A tryptophan sits in the middle of the site we are looking at, on the bromodomain of BET-1 from Caenorhabditis elegans. Its broad indole ring has both hydrophobic and charged neighbours, and a 73-residue minibinder faces them with two helices and a connecting loop.

Here is the target: QPLLPSMKPCLKLLNDFSTKKYQEFAWPFNEPVDAEQLGLHDYHKIIKEPMDLKSMKAKMESGAYKEPSDFEHDVRLMLRNCFLYNPVGDPVHSFGLRFQEVFDRRWAEL

And here is the starting binder: MLTPRERLQREVARRQRAIPQVIRQFQKAVRKNGNAGLPPSAFAPAAKIIARWVVETREWIRRGKEALERGEV

The two are predicted to dock like this:
């Protein structure tokens, strides 16, 4: 499916988070959480709607996002999951806060 | 309602589990991105943050366990 013109800025932003430029804080979000492999046995009890950058890219490429707010929703969901599962003080929570700060800044520019 | 002792016991256990979980997640991320061509140096800032947190968390756990053993909670 061709990418909707309105979604081109969102795809650019999504791809930017996959580059080494942001990997200091984006690395926890690159792929779906593999709860079994990581020993996170309560993850799916707490997180009912998992979301990650790879899944968002698949949705973007399949045409599942009809407008930018659909993409923003998934980014906010991913971050909310991060803050819910990882208490304040844990490093993944801090990486999530950094991701949110950069995303908010870039999102306001669109 | 949790007592102060019960809250400390739960937090010690949570932190003990969190250390290896974070380390495993980070190591997996570095390996996967290395296979995709990103150099390990791209992760040096994150590694520093995690290492500092591990040191601080181990010390917090040690103090918490001592308080529980001495009945100081």

That tryptophan is the target's Trp27, touched by binder Gln25, Phe26 and Ala29 in the first helix and Phe43 and Ile50 in the second. Every structure and binding outcome here is computed, not measured. We compare each mutant with the template, meaning the best design so far, and only a mutant that beats it passes its swaps on.

We begin in the binder's second helix, with alanine 46 to tryptophan. The predicted consequence is greatly weakened binding. Ala46 rests its methyl group against the target's Glu24 and Phe95, whereas the mutant cannot be placed on the target with confidence. Presumably an indole needs more room than this spot offers.

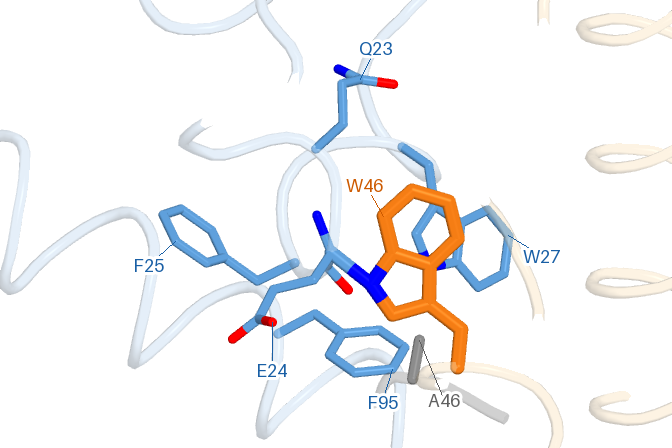
Alanine 46 to tryptophan, with the old side chain gray, the new one orange, and target residues, including Glu24, Trp27 and Phe95, blue. Here and below, any dashes link polar atoms that lie close in one sampled model; the discussion ignores those that don't recur across predictions.

Next is phenylalanine 26 to glycine, which our model suggests severely hinders recognition of the target. Phe26 lies against target Trp27, and without it no reliable complex emerges. Glycine removes the aromatic contact and also favors helices poorly, so both effects may contribute.

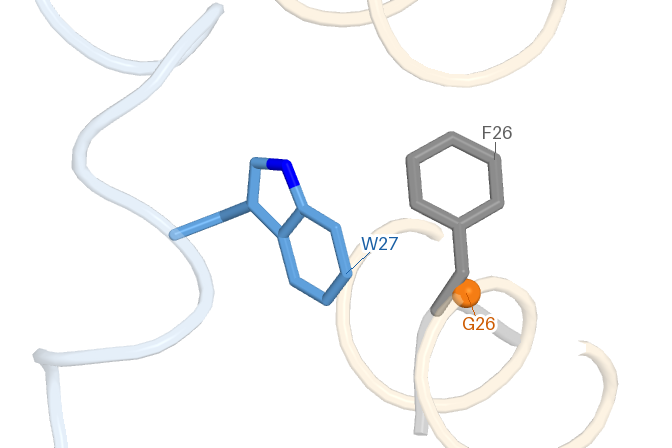
Phenylalanine 26 to glycine, laid onto the earlier design's pose beside target Trp27.

Now pair phenylalanine 26 to glycine with lysine 28 to arginine. This mutant's predicted affinity sinks far below the template's. Binder Lys28 hydrogen-bonds to target Gln37, as arginine could in principle, but the mutant's placement is again uncertain. Glycine alone already does great damage, so we learn only that arginine does not rescue it.

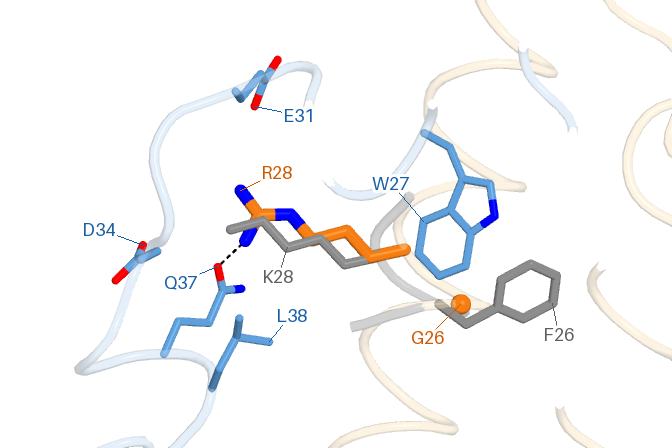
Lysine 28 to arginine and phenylalanine 26 to glycine, near target Trp27, Glu31 and Gln37.

Leucine 38 to methionine and isoleucine 49 to valine, applied together, yield a binder predicted to be tighter. In the binder's loop, Met38 meets target Lys20 and Gln23 just as leucine does, and in the second helix, Val49 keeps the contact with target Phe95. Flexible methionine or smaller valine may fit more comfortably, but the unchanged partners don't tell us. Both swaps enter the template.

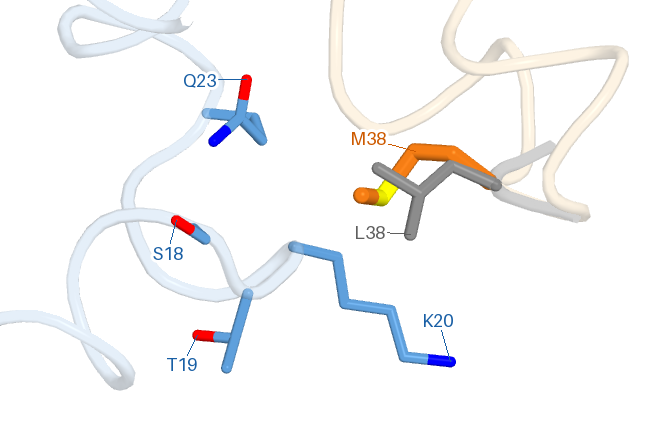
Leucine 38 to methionine, beside target Ser18, Thr19, Lys20 and Gln23.

Take phenylalanine 26 to leucine. In terms of predicted binding, this is a step backward. Leucine still reaches target Trp27, but binder Ala46 trades target Phe95 for Trp27, and binder Pro39 leaves target Lys20. A branched side chain may seat the helices differently from a flat ring.

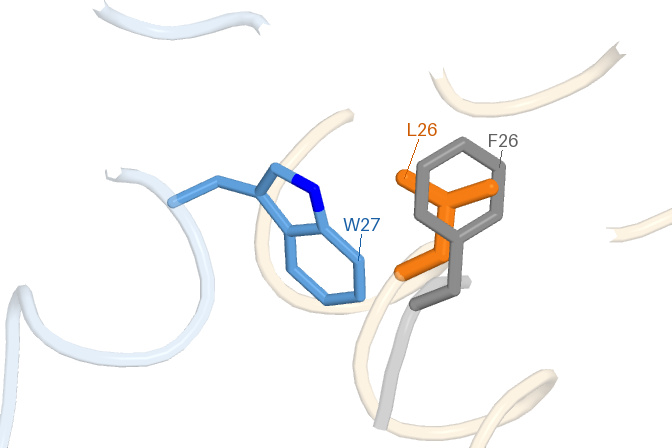
Phenylalanine 26 to leucine, next to target Trp27.

For glutamine 21 to arginine with alanine 42 to glutamate, the computed consequence is much weaker binding. In the binder's first helix, Gln21 hydrogen-bonds to the backbone of target Gly39 and touches Leu40. In the second, Ala42 only grazes target Lys20, Gln23 and Glu24. The mutant has no convincing bound arrangement. Arginine might disrupt the hydrogen bond, or glutamate might repel Glu24.

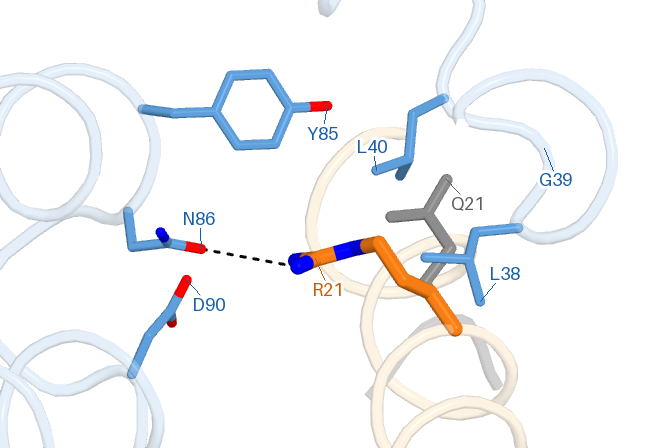
Glutamine 21 to arginine, with target residues including Leu38, Gly39 and Leu40.

What about alanine 18 to serine with methionine 38 to phenylalanine? Our model suggests that the pair strongly hinders recognition. Binder position 18, in the first helix, makes no lasting target contact either way. Phe38 keeps target Lys20 and Gln23 and even adds Thr19, so the contacts don't explain the loss. A rigid ring may strain the loop, or serine may destabilize the helix.

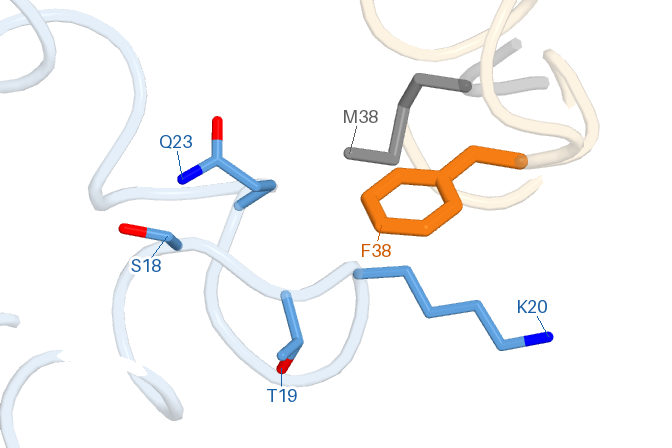
Methionine 38 to phenylalanine, beside target Ser18, Thr19, Lys20 and Gln23.

With alanine 46 to glutamate, the expected affinity falls far below the template's. Alanine's fit against target Glu24 and Phe95 gives way to a complex too uncertain to read. A carboxylate seems ill suited to lie between another acid and a hydrophobic ring, although, given the tryptophan result, size alone could be the trouble.

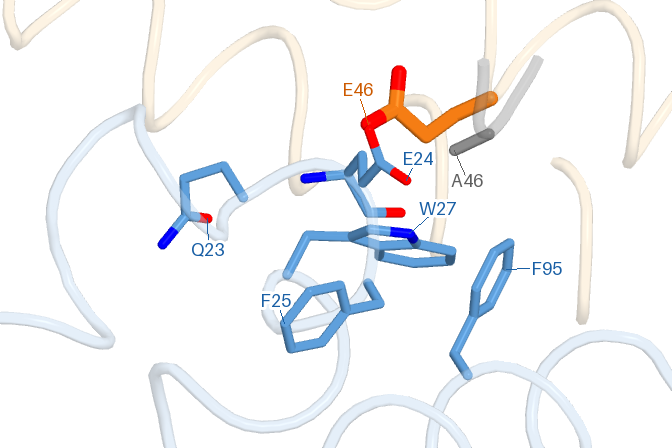
Alanine 46 to glutamate, laid onto the earlier design's pose near target Glu24, Trp27 and Phe95.

Arginine 24 to tyrosine and tryptophan 53 to tyrosine together yield a far looser binder in the model. From the first helix, Arg24 hydrogen-bonds to the backbone of target Leu38, while from the second, Trp53 covers target Asp90 and Pro91. These swaps could disturb contacts at separate edges of the site, but with no dependable structure we cannot divide the blame.

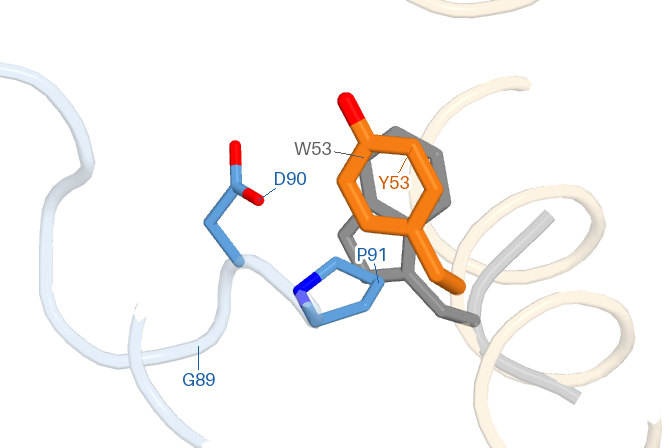
Tryptophan 53 to tyrosine, near target Gly89, Asp90 and Pro91.

Now consider glutamine 16 to alanine with proline 40 to leucine. For predicted binding, this is an improvement over the template. Neither binder position holds a steady target contact before or after, and binder Pro39 actually loses touch with target Lys20, so the contacts offer no explanation. Alanine and leucine both favor helices, and may steady the first and second helix respectively. We carry both forward.

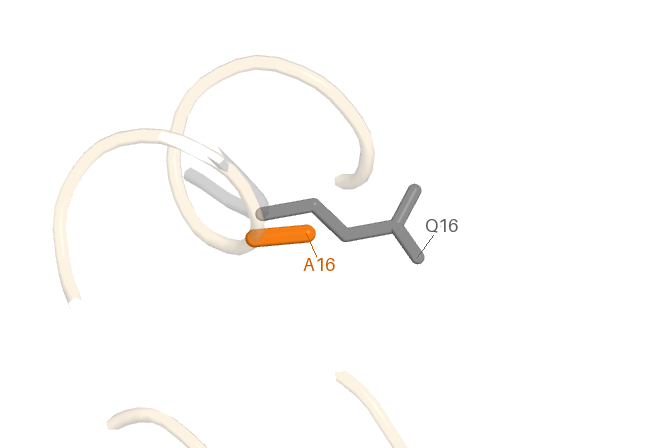
Glutamine 16 to alanine, with no target residue close enough to be drawn.

Then comes asparagine 33 to aspartate with alanine 42 to tyrosine. The modelled consequence is sharply weakened binding. Asn33, in the binder's first helix, brushes target Asn30, while aspartate finds no steady partner. Tyr42 keeps alanine's contact with target Lys20, but binder Ala46 loses target Glu24. Perhaps the large ring props the second helix away, though the new charge could also matter.

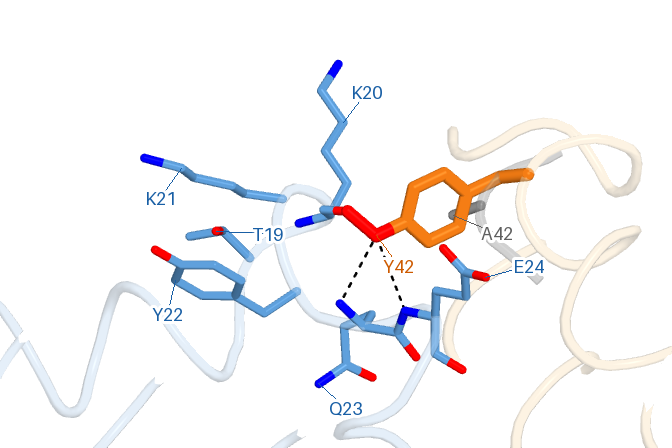
Alanine 42 to tyrosine, with target residues including Lys20, Gln23 and Glu24.

Proline 45 to lysine with isoleucine 50 to tryptophan, our model suggests, greatly hinders recognition. Both lie in the binder's second helix, Pro45 against target Glu24 and Ile50 spanning target Trp27 and Phe95. Lysine might look a natural partner for Glu24, yet the mutant settles into no trustworthy position. One plausible reading is that tryptophan crowds the target's aromatic rings.

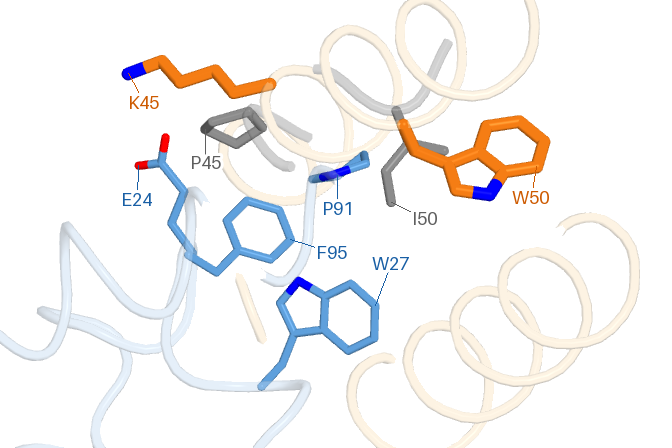
Isoleucine 50 to tryptophan and proline 45 to lysine, near target Glu24, Trp27, Pro91 and Phe95.

Change arginine 14 to phenylalanine and methionine 38 to tyrosine, and the computed affinity drops far below the template's. Arg14, in the binder's first helix, leans on target Pro87 and forms a salt bridge with Asp90, while Met38 lies along target Lys20 and Gln23. We get no credible view of the new contacts, but phenylalanine cannot make a salt bridge, and a ring at position 38 is again a suspect.

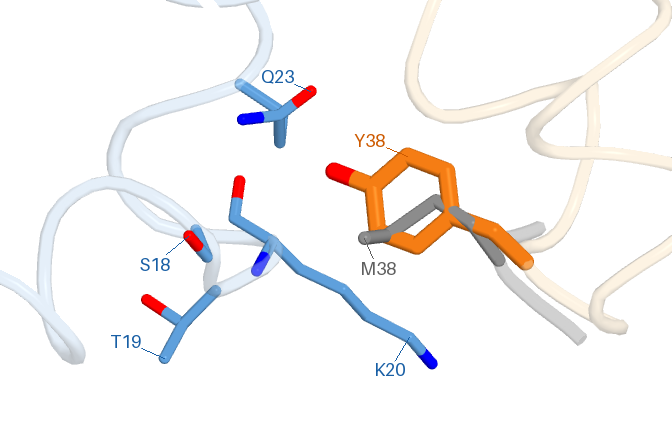
Methionine 38 to tyrosine, beside target Ser18, Thr19, Lys20 and Gln23.

Phenylalanine 26 to leucine, now applied to the template carrying Ala16 and Leu40, yields a binder predicted to be far looser. Leucine again touches target Trp27, but binder Ala42 loses target Lys20, and binder Ala46 loses target Glu24 and Phe95. In both backgrounds, then, this swap alters contacts on the other helix, suggesting that the ring helps position it.

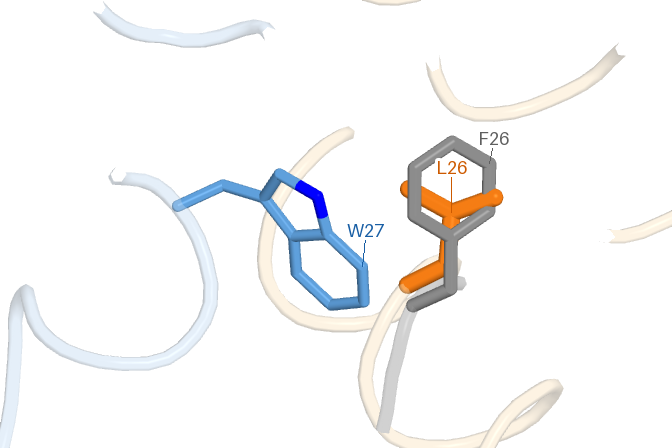
Phenylalanine 26 to leucine, shown with target Trp27.

As for alanine 46 to histidine, in terms of modelled binding it is a long step backward. Alanine nestles against target Glu24 and Phe95, whereas histidine leaves the binder without a clear placement. Tryptophan, glutamate and histidine differ widely in chemistry but are all larger than alanine, which points to limited space.

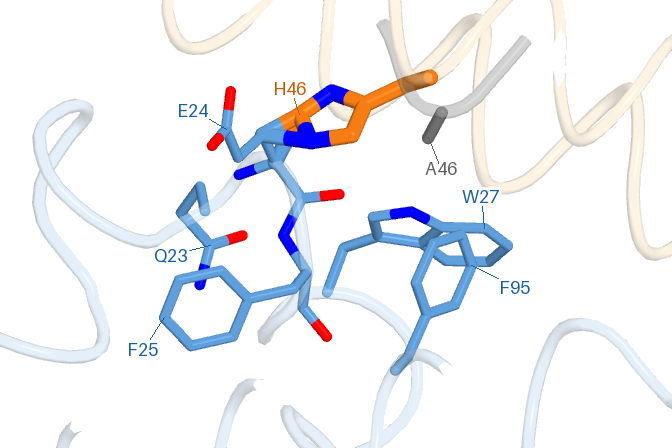
Alanine 46 to histidine, near target Glu24, Trp27 and Phe95.

In the first helix we turn to glutamine 25 to phenylalanine. The predicted consequence is greatly strengthened binding. Glutamine touches target Trp27 and Leu38, and phenylalanine keeps both while reaching Pro28 and Val92. Those target residues form a nonpolar patch, which probably suits a ring better than a polar amide. Binder Arg24 loses its hydrogen bond to the backbone of target Leu38, apparently an affordable price. This swap comes alone, so it earns the credit, and it joins the template.

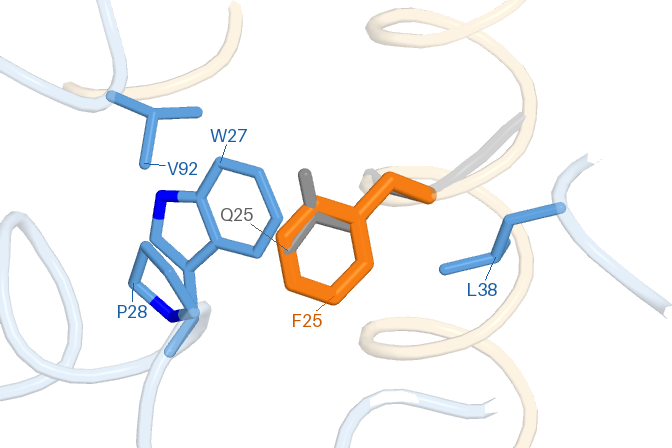
Glutamine 25 to phenylalanine, among target Trp27, Pro28, Leu38 and Val92.

For arginine 14 to histidine with tryptophan 53 to tyrosine, our model suggests much poorer recognition. His14 loses arginine's salt bridge to target Asp90 and only skims Pro87, while Tyr53 keeps tryptophan's contact with target Pro91. That casts suspicion on the shorter, mostly neutral histidine, but both mutants containing Tyr53 fare badly, so neither swap is cleared.

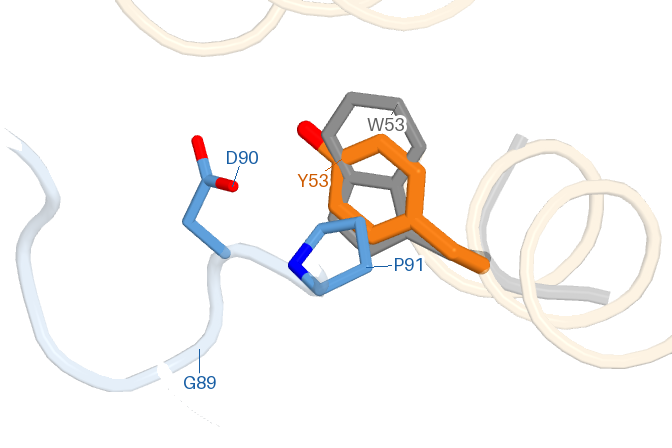
Tryptophan 53 to tyrosine, shown with target Gly89, Asp90 and Pro91.

The best design overall therefore carries Ala16, Phe25, Met38, Leu40 and Val49. Its modelled interface is confident, and it is predicted to bind far better than the start.

Here is its sequence: MLTPRERLQREVARRARAIPQVIRFFQKAVRKNGNAGMPLSAFAPAAKVIARWVVETREWIRRGKEALERGEV

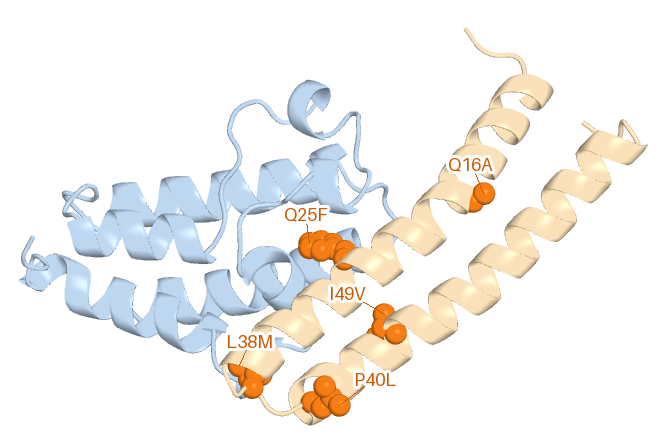
The whole final complex, with the target pale blue, the binder pale orange, and side chains that differ from the start as orange spheres.

So what does this target want? The predictions favor a hydrophobic centre around its Trp27, with phenylalanine at binder position 25 reaching target Pro28, Leu38 and Val92, and another at position 26, where neither leucine nor glycine substitutes. Against target Phe95, they favor a tiny alanine at binder position 46, accompanied by aliphatic side chains at 49 and 50.

Elsewhere the advice is more tentative, because the swaps come in pairs. The predictions favor keeping binder Arg14 opposite target Asp90, Gln21 at the backbone of target Gly39, and Trp53 over target Pro91, along with flexible methionine at 38 and helix-friendly residues at 16 and 40. They argue against rings at 38, larger side chains at 42 and 50 and, on the firmest evidence, extra bulk at 46.